The target is DNA topoisomerase IV from Flavobacteriaceae, possibly a single domain of it: MIKNILYTAFLSLFISSCYQPERDCEKYKTGTFKFTYEVGDTIKEGKFIRTDDYSVDYYENKVDSATVRWFNDCEFVLQDINSKTAIHYKIISTTDSSYTFQYNSAVKDPNKKLVVKTGTAIKTN

The starting nanobody, numbered sequentially along its chain like the target: DVQLQASGGGSVQAGGSLRLSCVASQNISNFLEMGWYRQVPGSQRERVALIIGELIVYAGSVEGRFTISRDNAKNSIYLQMNNLKPEDSAVYYCRARKSGNYWGQGTQVTVSS

Predicted complex (target, then binder):
């Protein structure tokens, strides 16, 4: 009785996991995007263009350029063209016009705690 | 549906200059990227120069000799080609990326020894 209930519950959980909506990361591999970020209590807006090989970011009156390398459908690294800075990104959910992502430094320091941050990008074109 | 018209090709002696133009049929300010490619018969098209927003990228073989530029008011990009070499001889194509890829017809560049 308990054994049969356990098997049924396990199978139900497994079936439910199979029905999770898939992320549509392909829609967001390239395009023009905007995002928001906080500086103190102020919310500011930035934008970026991502193509197959490059990302060009506009924020705080700065323009930063990076190369793009995708490791799978939903994860990529931006390697700054002018420095050793590299940021790993993971798209964790998508909507019809936006995606939510996690990011962390791709340059690991074994003496420092990994800090993972989140953000949202809205596709504008 | 973007149409691109490339022009400005021709024949020059080695060391000479040419300026290529590419005019788009619509406003280019919202394109993801534009650029120039070239092709010698029997070979794949190779990338020569790109503009992505404010980022400009050149092939190593043309860096320092070629300059890409954009004029949004004229819906055009340009390729100034200086110190031309015989190996620069090719058909030059402009490309635009928006939702899809669009190619011009091409313009022939021939550089004599």
């Amino acid at each position: 009785m308990i054994k049969n209930i356990l098997y049924t519950a396990f199978l139900s959980l497994f079936i439910s996991s199979c029905y999770q909506p898939e992320r549509d990361c392909e829609k967001y591999k390239t395009g023009t995007f905007k995002f928001t970020y906080e500086v103190g209590d102020t919310i500011k807006e930035g934008k970026f263009i991502r193509t197959d090989d490059y990302s060009v970011d506009y924020y705080e009156n700065k323009v930063d350029s990076a190369t793009v390398r995708w490791f799978n459908d939903c994860e990529f690294v931006l390697q700054d063209i002018n420095s050793k800075t590299a940021i790993h990104y993971k798209i964790i959910s998508t909507t019809d016009s936006s995606y939510t992502f996690q990011y962390n430094s791709a340059v690991k320091d074994p003496n420092k705690k990994l800090v993972v941050k989140t953000g949202t990008a809205i596709k504008t074109n | 549906d973007v149409q691109l018209q490339a022009s400005g090709g021709g024949s020059v002696q080695a060391g000479g200059s040419l300026r290529l133009s590419c005019v788009a049929s619509q406003n280019i300010s919202n394109f993801l990227e534009m650029g120039w490619y070239r092709q010698v018969p029997g070979s794949q098209r190779e990338r020569v120069a790109l503009i992505i927003g404010e980022l400009i990228v050149y092939a190593g073989s043309v860096e320092g000799r070629f300059t890409i530029s954009r004029d949004n008011a004229k819906n055009s990009i340009y390729l100034q080609m200086n110190n031309l070499k015989p190996e620069d001889s090719a058909v030059y194509y402009c490309r635009a990326r928006k939702s899809g890829n669009y190619w011009g017809q091409g313009t022939q560049v021939t550089v004599s020894s």

The structures here were computed rather than measured, so every effect on binding is a prediction.

## Candidate 1: V57L

The predicted affinity of the V57L variant came out far behind that of the starting design. The binder's V57, in CDR2, had rested against target Y54. Leucine is only one carbon larger, yet the complex could no longer be modeled reliably, leaving no contacts to explain the loss.

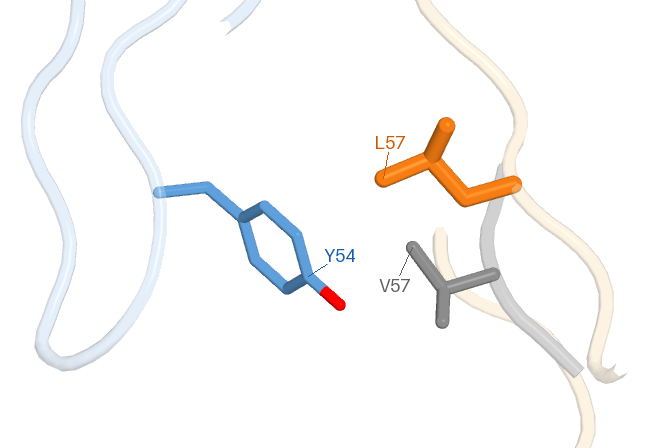
V57L beside target Y54, with the old side chain in gray, the new one in orange and target residues in blue. The close-ups each come from a single predicted structure, whose polar contacts are dashed; the text goes by what most predictions agree on, which may be fewer bonds.

## Candidate 2: E54W

E54W was a large predicted regression from the working design, still the starting sequence. In CDR2, E54 had leaned on target Y58 and V63 while its backbone hydrogen-bonded to Y58. The variant had no dependable placement, perhaps because tryptophan's bulk crowded that close backbone approach.

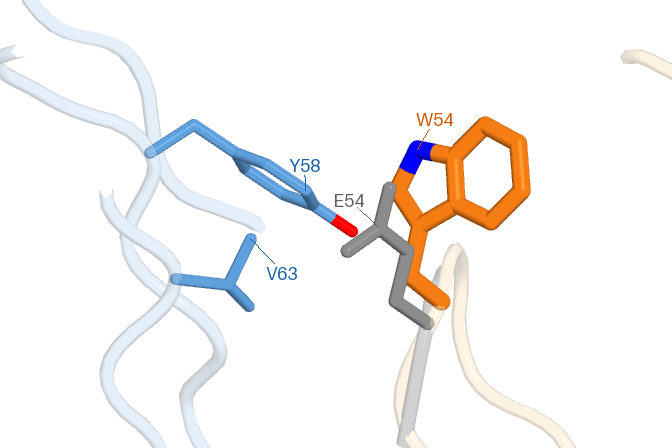
E54W with target Y58 and V63.

## Candidate 3: E54G/R97Q/N101Y

For E54G/R97Q/N101Y, predicted binding deteriorated. Glycine removed the side chain lying against target Y58 and V63. In CDR3, glutamine replaced an arginine that had hydrogen-bonded to target T30 and formed a salt bridge with target D52, while N101 had made no consistent contact. The new complex was uncertain, and no single swap could be blamed.

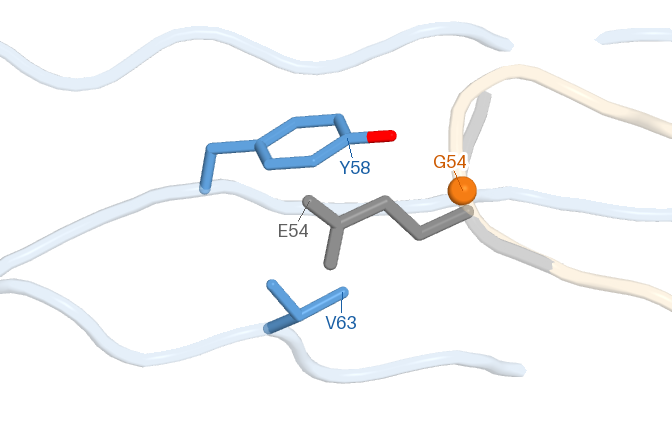
E54G with target Y58 and V63.

## Candidate 4: E33L/I52W

With E33L/I52W, modeled binding fell far below the working design. E33 in CDR1 had touched target T51, and I52 in CDR2 had nestled among target I49, T51, Y54 and V56. No trustworthy arrangement emerged. Tryptophan may have been too large for that enclosed spot, though losing the polar E33 could also have mattered.

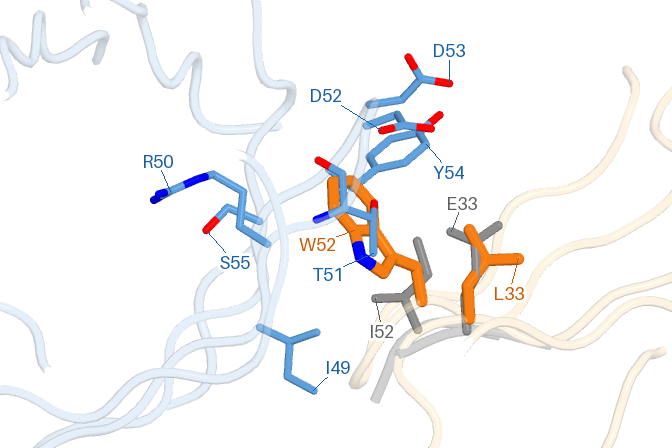
I52W and E33L laid onto the earlier design's pose, with target I49, T51, Y54, V56's neighbor S55 and nearby residues.

## Candidate 5: E33H/L55P

The expected affinity of E33H/L55P trailed the working design by a wide margin. Besides changing the residue next to target T51, this candidate removed a CDR2 leucine that had reached target Y54, V56, S65 and I81. Proline has less reach and constrains the backbone, which might explain why the binder found no settled position, but its effect was not separated from the histidine's.

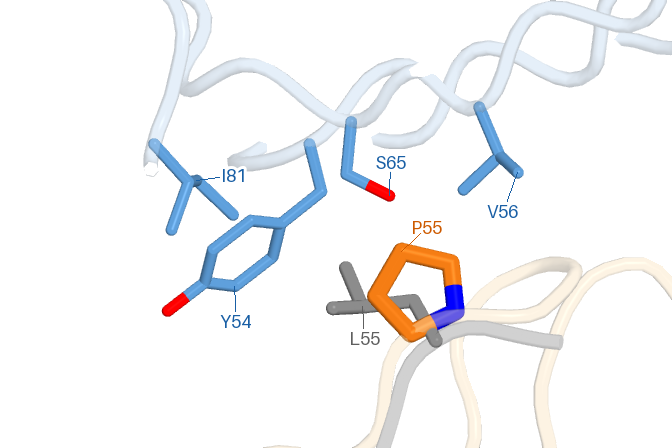
L55P laid onto the earlier design's pose, with target Y54, V56, S65 and I81.

## Candidate 6: L55H

L55H alone was a steep step backward in predicted binding, and it gave no reliable complex. The leucine's surroundings, including target V56, I81 and the ring of Y54, were largely nonpolar. A flat, polar histidine probably suited them poorly.

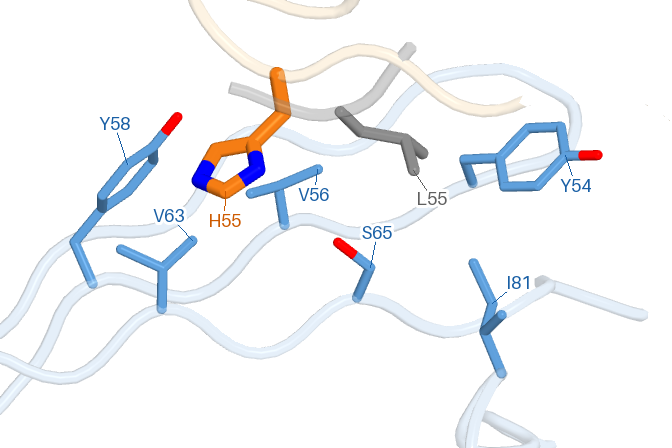
L55H with target Y54, V56, Y58, V63, S65 and I81.

## Candidate 7: E54A

For the E54A variant, predicted binding improved greatly. Alanine kept the backbone hydrogen bond to target Y58 and still touched that residue. The contact with target V63 disappeared, as did a backbone hydrogen bond from binder N30 to target N125.

Those losses do not explain a gain. One possibility is that glutamate paid a price for holding its charge against a nonpolar surface, whereas alanine avoided that cost without tryptophan's bulk or glycine's flexibility. E54A became the working design.

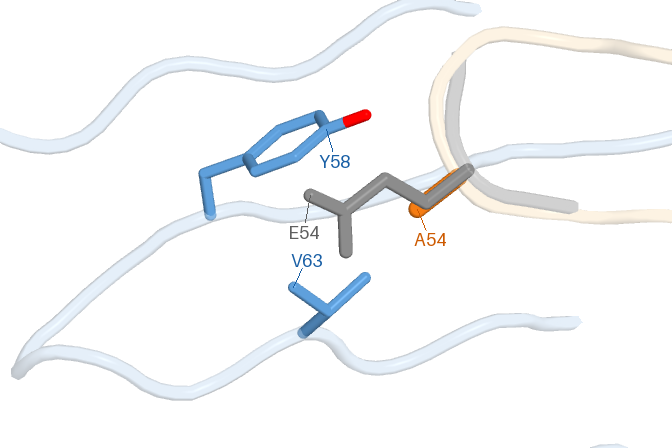
E54A with target Y58 and V63.

## Candidate 8: L32Y/E33Q/R97N

Relative to the new working design, L32Y/E33Q/R97N weakened computed binding sharply. In CDR1, L32 had touched target G31. Tyrosine kept that contact, spread onto target T32, I49 and T51, and hydrogen-bonded to T30, while Q33 stayed against T51. The short N97, however, lost arginine's links to target T30 and D52 and replaced neither. That loss may have outweighed the broader CDR1 footprint.

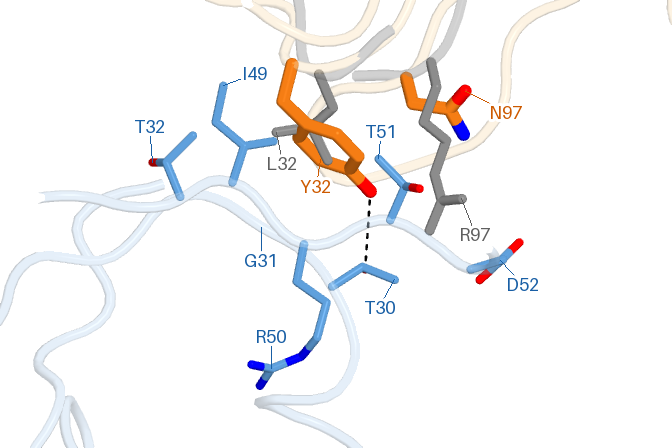
L32Y and R97N with target T30, G31, T32, I49, T51 and D52.

## Candidate 9: V57L

The predicted affinity of V57L, now combined with A54, came out behind the working design. Leucine lay against target Y54 as valine had. Binder N30 regained its backbone hydrogen bond to target N125, but framework residue R47 lost its salt bridge with target D53. The larger side chain may have shifted the binder without adding a useful contact of its own.

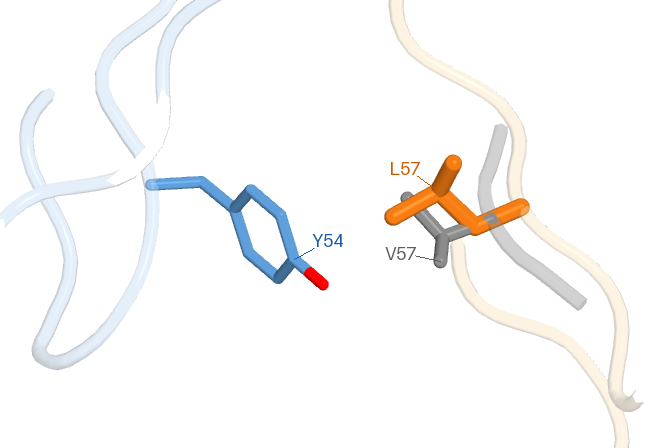
V57L with target Y54.

## Candidate 10: L50F/V57W

L50F/V57W marked a major regression in modeled binding. Both original CDR2 side chains had rested on target Y54, and with aromatic rings in their place the binding geometry became uncertain. Adding so much volume around one tyrosine may have overcrowded it.

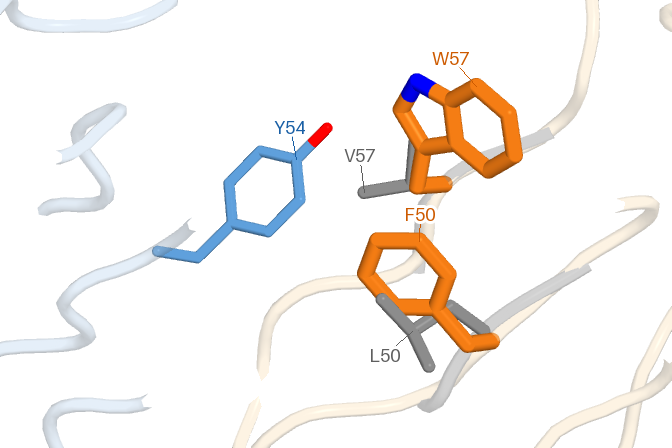
V57W and L50F laid onto the earlier design's pose, with target Y54.

## Candidate 11: L32I/R97Y

For L32I/R97Y, expected binding deteriorated badly. Isoleucine moved the side-chain branch closer to the backbone beside target G31, and tyrosine removed the positive charge that had paired with target D52. Either could have hurt, and there was no credible complex to tell them apart.

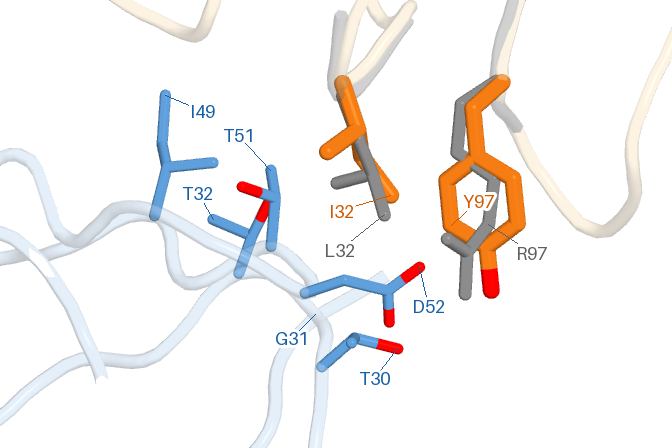
L32I and R97Y laid onto the earlier design's pose, with target T30, G31, T51 and D52.

## Candidate 12: L32D/L55M

With L32D/L55M, predicted binding dropped far below the working design. Aspartate put a charge where leucine had met target G31, and methionine put a flexible, unbranched chain where leucine had met target Y54, V56, S65 and I81. The binder could not be placed with any certainty. Burying a charge was a plausible cost, though methionine may also have fitted poorly.

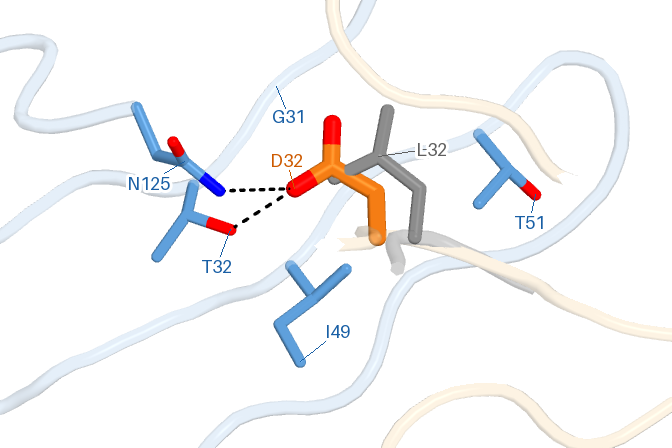
L32D with target G31, T32, I49, T51 and N125.

## Candidate 13: L50F/R97Q

The computed affinity of L50F/R97Q came out ahead of the working design. F50 stayed against target Y54. Q97 gave up the salt bridge and the bond to target T30, but settled against target T51 and hydrogen-bonded to both the backbone and side chain of target D52. Binder L32 also reached target I49, while L55 left target I81 and V57 drew away from target Y54.

Glutamine's amide seemed able to substitute for a charge here, with reach that asparagine lacked. Neither swap was tested alone, and both were carried forward with A54.

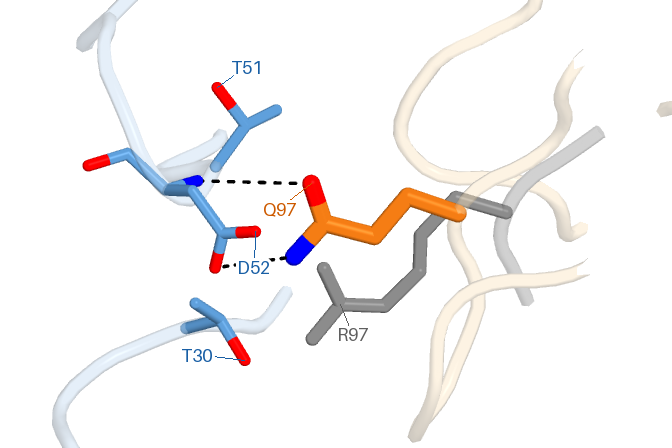
R97Q with target T30, T51 and D52.

## Candidate 14: I52V/L55S/V57I

I52V/L55S/V57I was a large predicted setback. V52 kept target I49, Y54 and V56 but lost T51. S55 traded leucine's contacts with target Y54, V56 and S65 for a hydrogen bond to Y58. I57 reached target Y54, S65 and I81, where valine had only grazed Y54.

Elsewhere, binder E33 gained a hydrogen bond to target T51 but approached the like-charged target D53. Binder L32 slipped off target T30 and I49, and A54 no longer rested against target Y58. The new hydrogen bonds apparently could not offset the lost packing and possible repulsion.

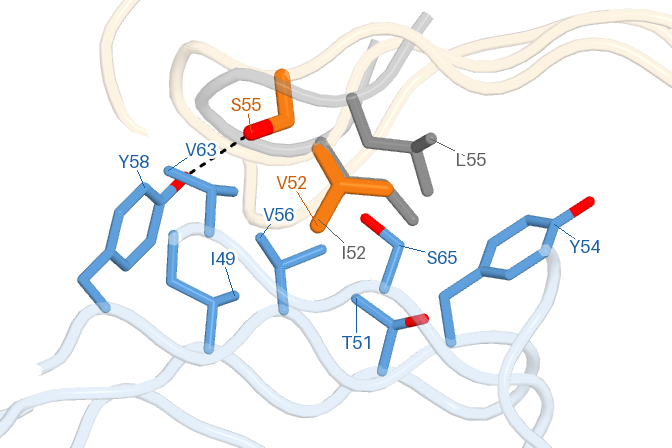
I52V and L55S with target I49, T51, Y54, V56, Y58 and S65.

## Candidate 15: F50L/I52V/Q97Y

For F50L/I52V/Q97Y, modeled binding worsened greatly. The CDR2 swaps trimmed side chains facing target Y54 and the patch around I49 and V56, while tyrosine replaced the amide that had bonded to target D52. No convincing complex formed. This echoed the earlier candidate with Y97, although both carried other swaps.

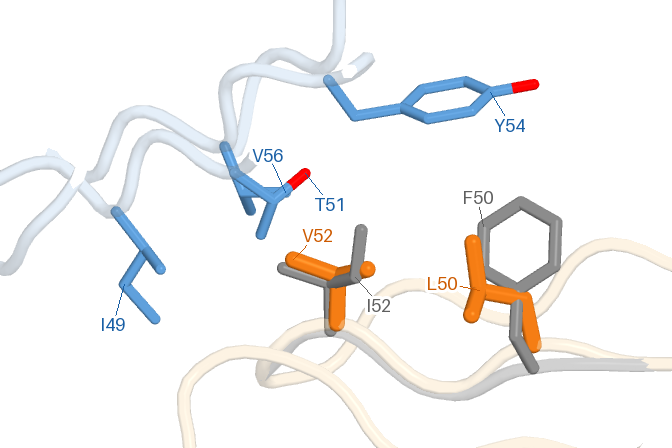
I52V and F50L laid onto the earlier design's pose, with target I49, T51, Y54 and V56.

## Candidate 16: F50Y/I52L

Relative to the working design, F50Y/I52L lowered predicted binding steeply. Tyrosine added a hydroxyl to the ring beside target Y54, and leucine moved the branch point of the side chain among target I49, T51, Y54 and V56. The resulting structure was too uncertain to interpret, though the snug site at binder position 52 may have been sensitive to shape as well as size.

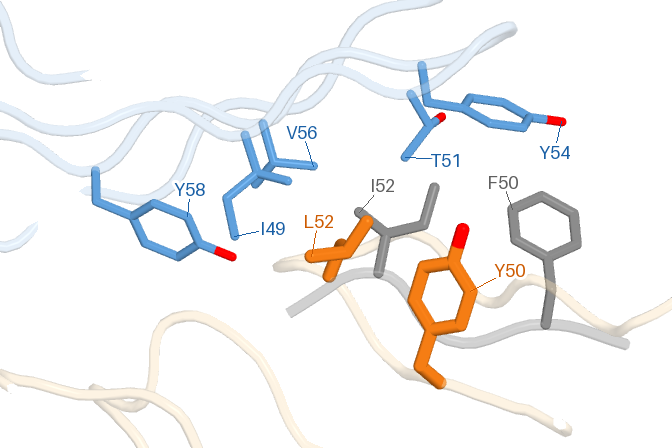
I52L and F50Y with target I49, T51, Y54, V56 and Y58.

## Candidate 17: F50L/I52V/V57L

The predicted affinity of F50L/I52V/V57L came out ahead of the working design. V52 held target I49, T51 and V56 but released Y54, which L50 and L57 both contacted. Binder L55 recovered target I81, and E33 hydrogen-bonded to target T51. Binder R47 exchanged its salt bridge with target D53 for a hydrogen bond to target Y54.

V57L had twice fared worse as a lone swap, so its context seemed to matter: the smaller V52 may have let the leucines settle around the tyrosine. Candidate 15 shared F50L/I52V but lacked both L57 and Q97. All three swaps entered the working design, restoring the original L50.

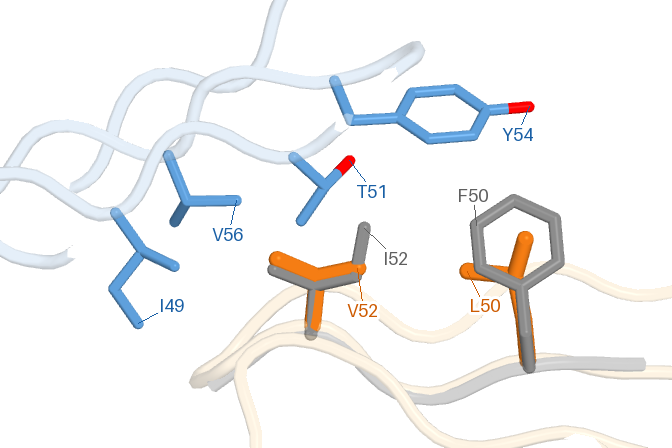
I52V and F50L with target I49, T51, Y54 and V56.

## Candidate 18: G53N

G53N was a severe regression in computed binding. This CDR2 glycine had only brushed target I49 and Y58, yet asparagine left the binder without a reliable position. There may have been no room for a side chain, or the loop may have needed backbone angles that glycine adopts most easily.

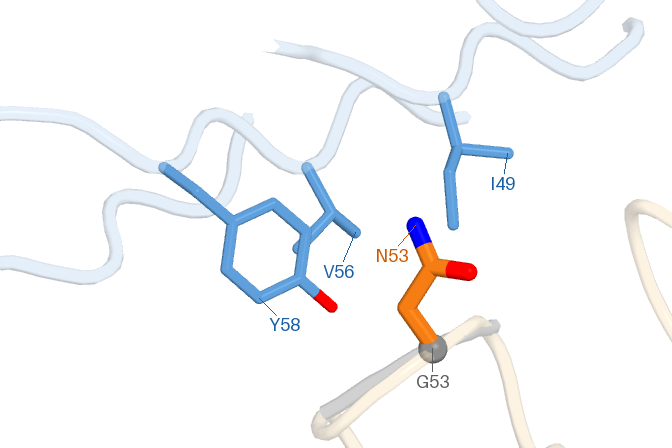
G53N laid onto the earlier design's pose, with target I49, V56 and Y58.

## Candidate 19: E33Y/L50V

For E33Y/L50V, predicted binding deteriorated markedly. Y33 lay against target T51 and Y54 but lost glutamate's hydrogen bond to T51. V50 still touched target Y54, binder V52 regained it, and binder R95 formed a salt bridge with target D53. These gains did not account for the result; the missing hydrogen bond or a looser fit from the shorter valine may have counted for more.

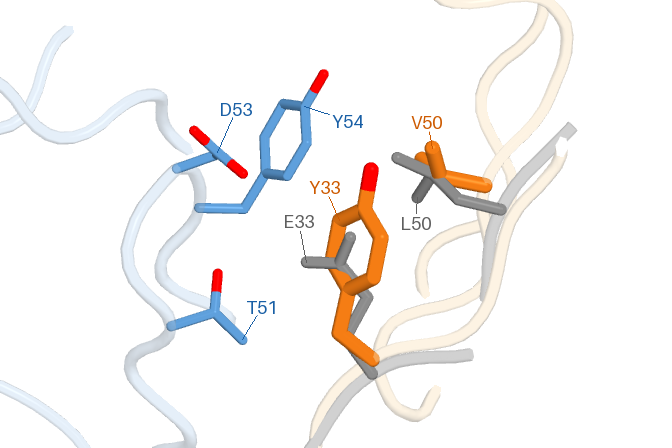
E33Y and L50V with target T51, D53 and Y54.

## The resulting design

Candidate 17 was the best overall, with a confidently modeled interface and far better predicted binding than the start. It carried I52V/E54A/V57L/R97Q: DVQLQASGGGSVQAGGSLRLSCVASQNISNFLEMGWYRQVPGSQRERVALIVGALILYAGSVEGRFTISRDNAKNSIYLQMNNLKPEDSAVYYCRAQKSGNYWGQGTQVTVSS

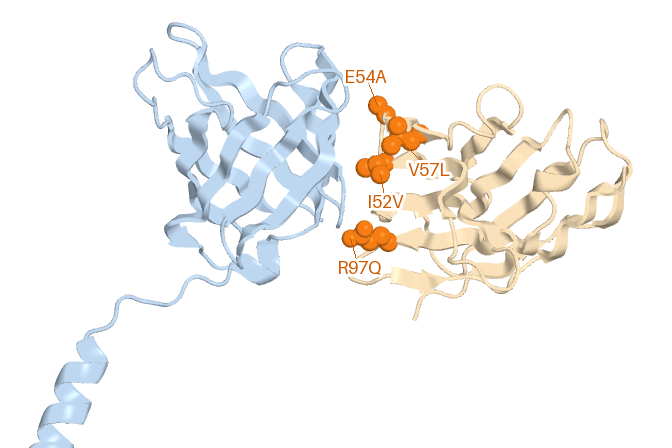
The whole final complex, with the target in pale blue, the binder in pale orange and side chains that differ from the start as orange spheres.

## What this target wants

The predictions favored compact, nonpolar CDR2 side chains against the target's strands. Binder V52 covered target I49 and V56, L55 spanned target Y54, V56, S65 and I81, and L50 and L57 flanked target Y54, with L57 favored only alongside other swaps. Glycine suited binder position 53. At position 54, alanine gave the clearest single-swap gain while preserving the backbone bond to target Y58.

Along the target's T51 and D52 loop, the models favored well-placed polar groups. Binder E33 hydrogen-bonded to T51, and Q97 and N101 to D52. Nearby, binder L32 covered target T30, G31 and I49, and R47 bonded to target Y54. The starting salt bridges were not needed in the best design.

The predictions disfavored tryptophan in CDR2, asparagine in place of G53, and replacements for L55, especially polar ones. Candidates that altered L32 or E33, or put tyrosine or asparagine at 97, also fared poorly, though always with other swaps present. Overall, a close fit was favored over simply adding contacts.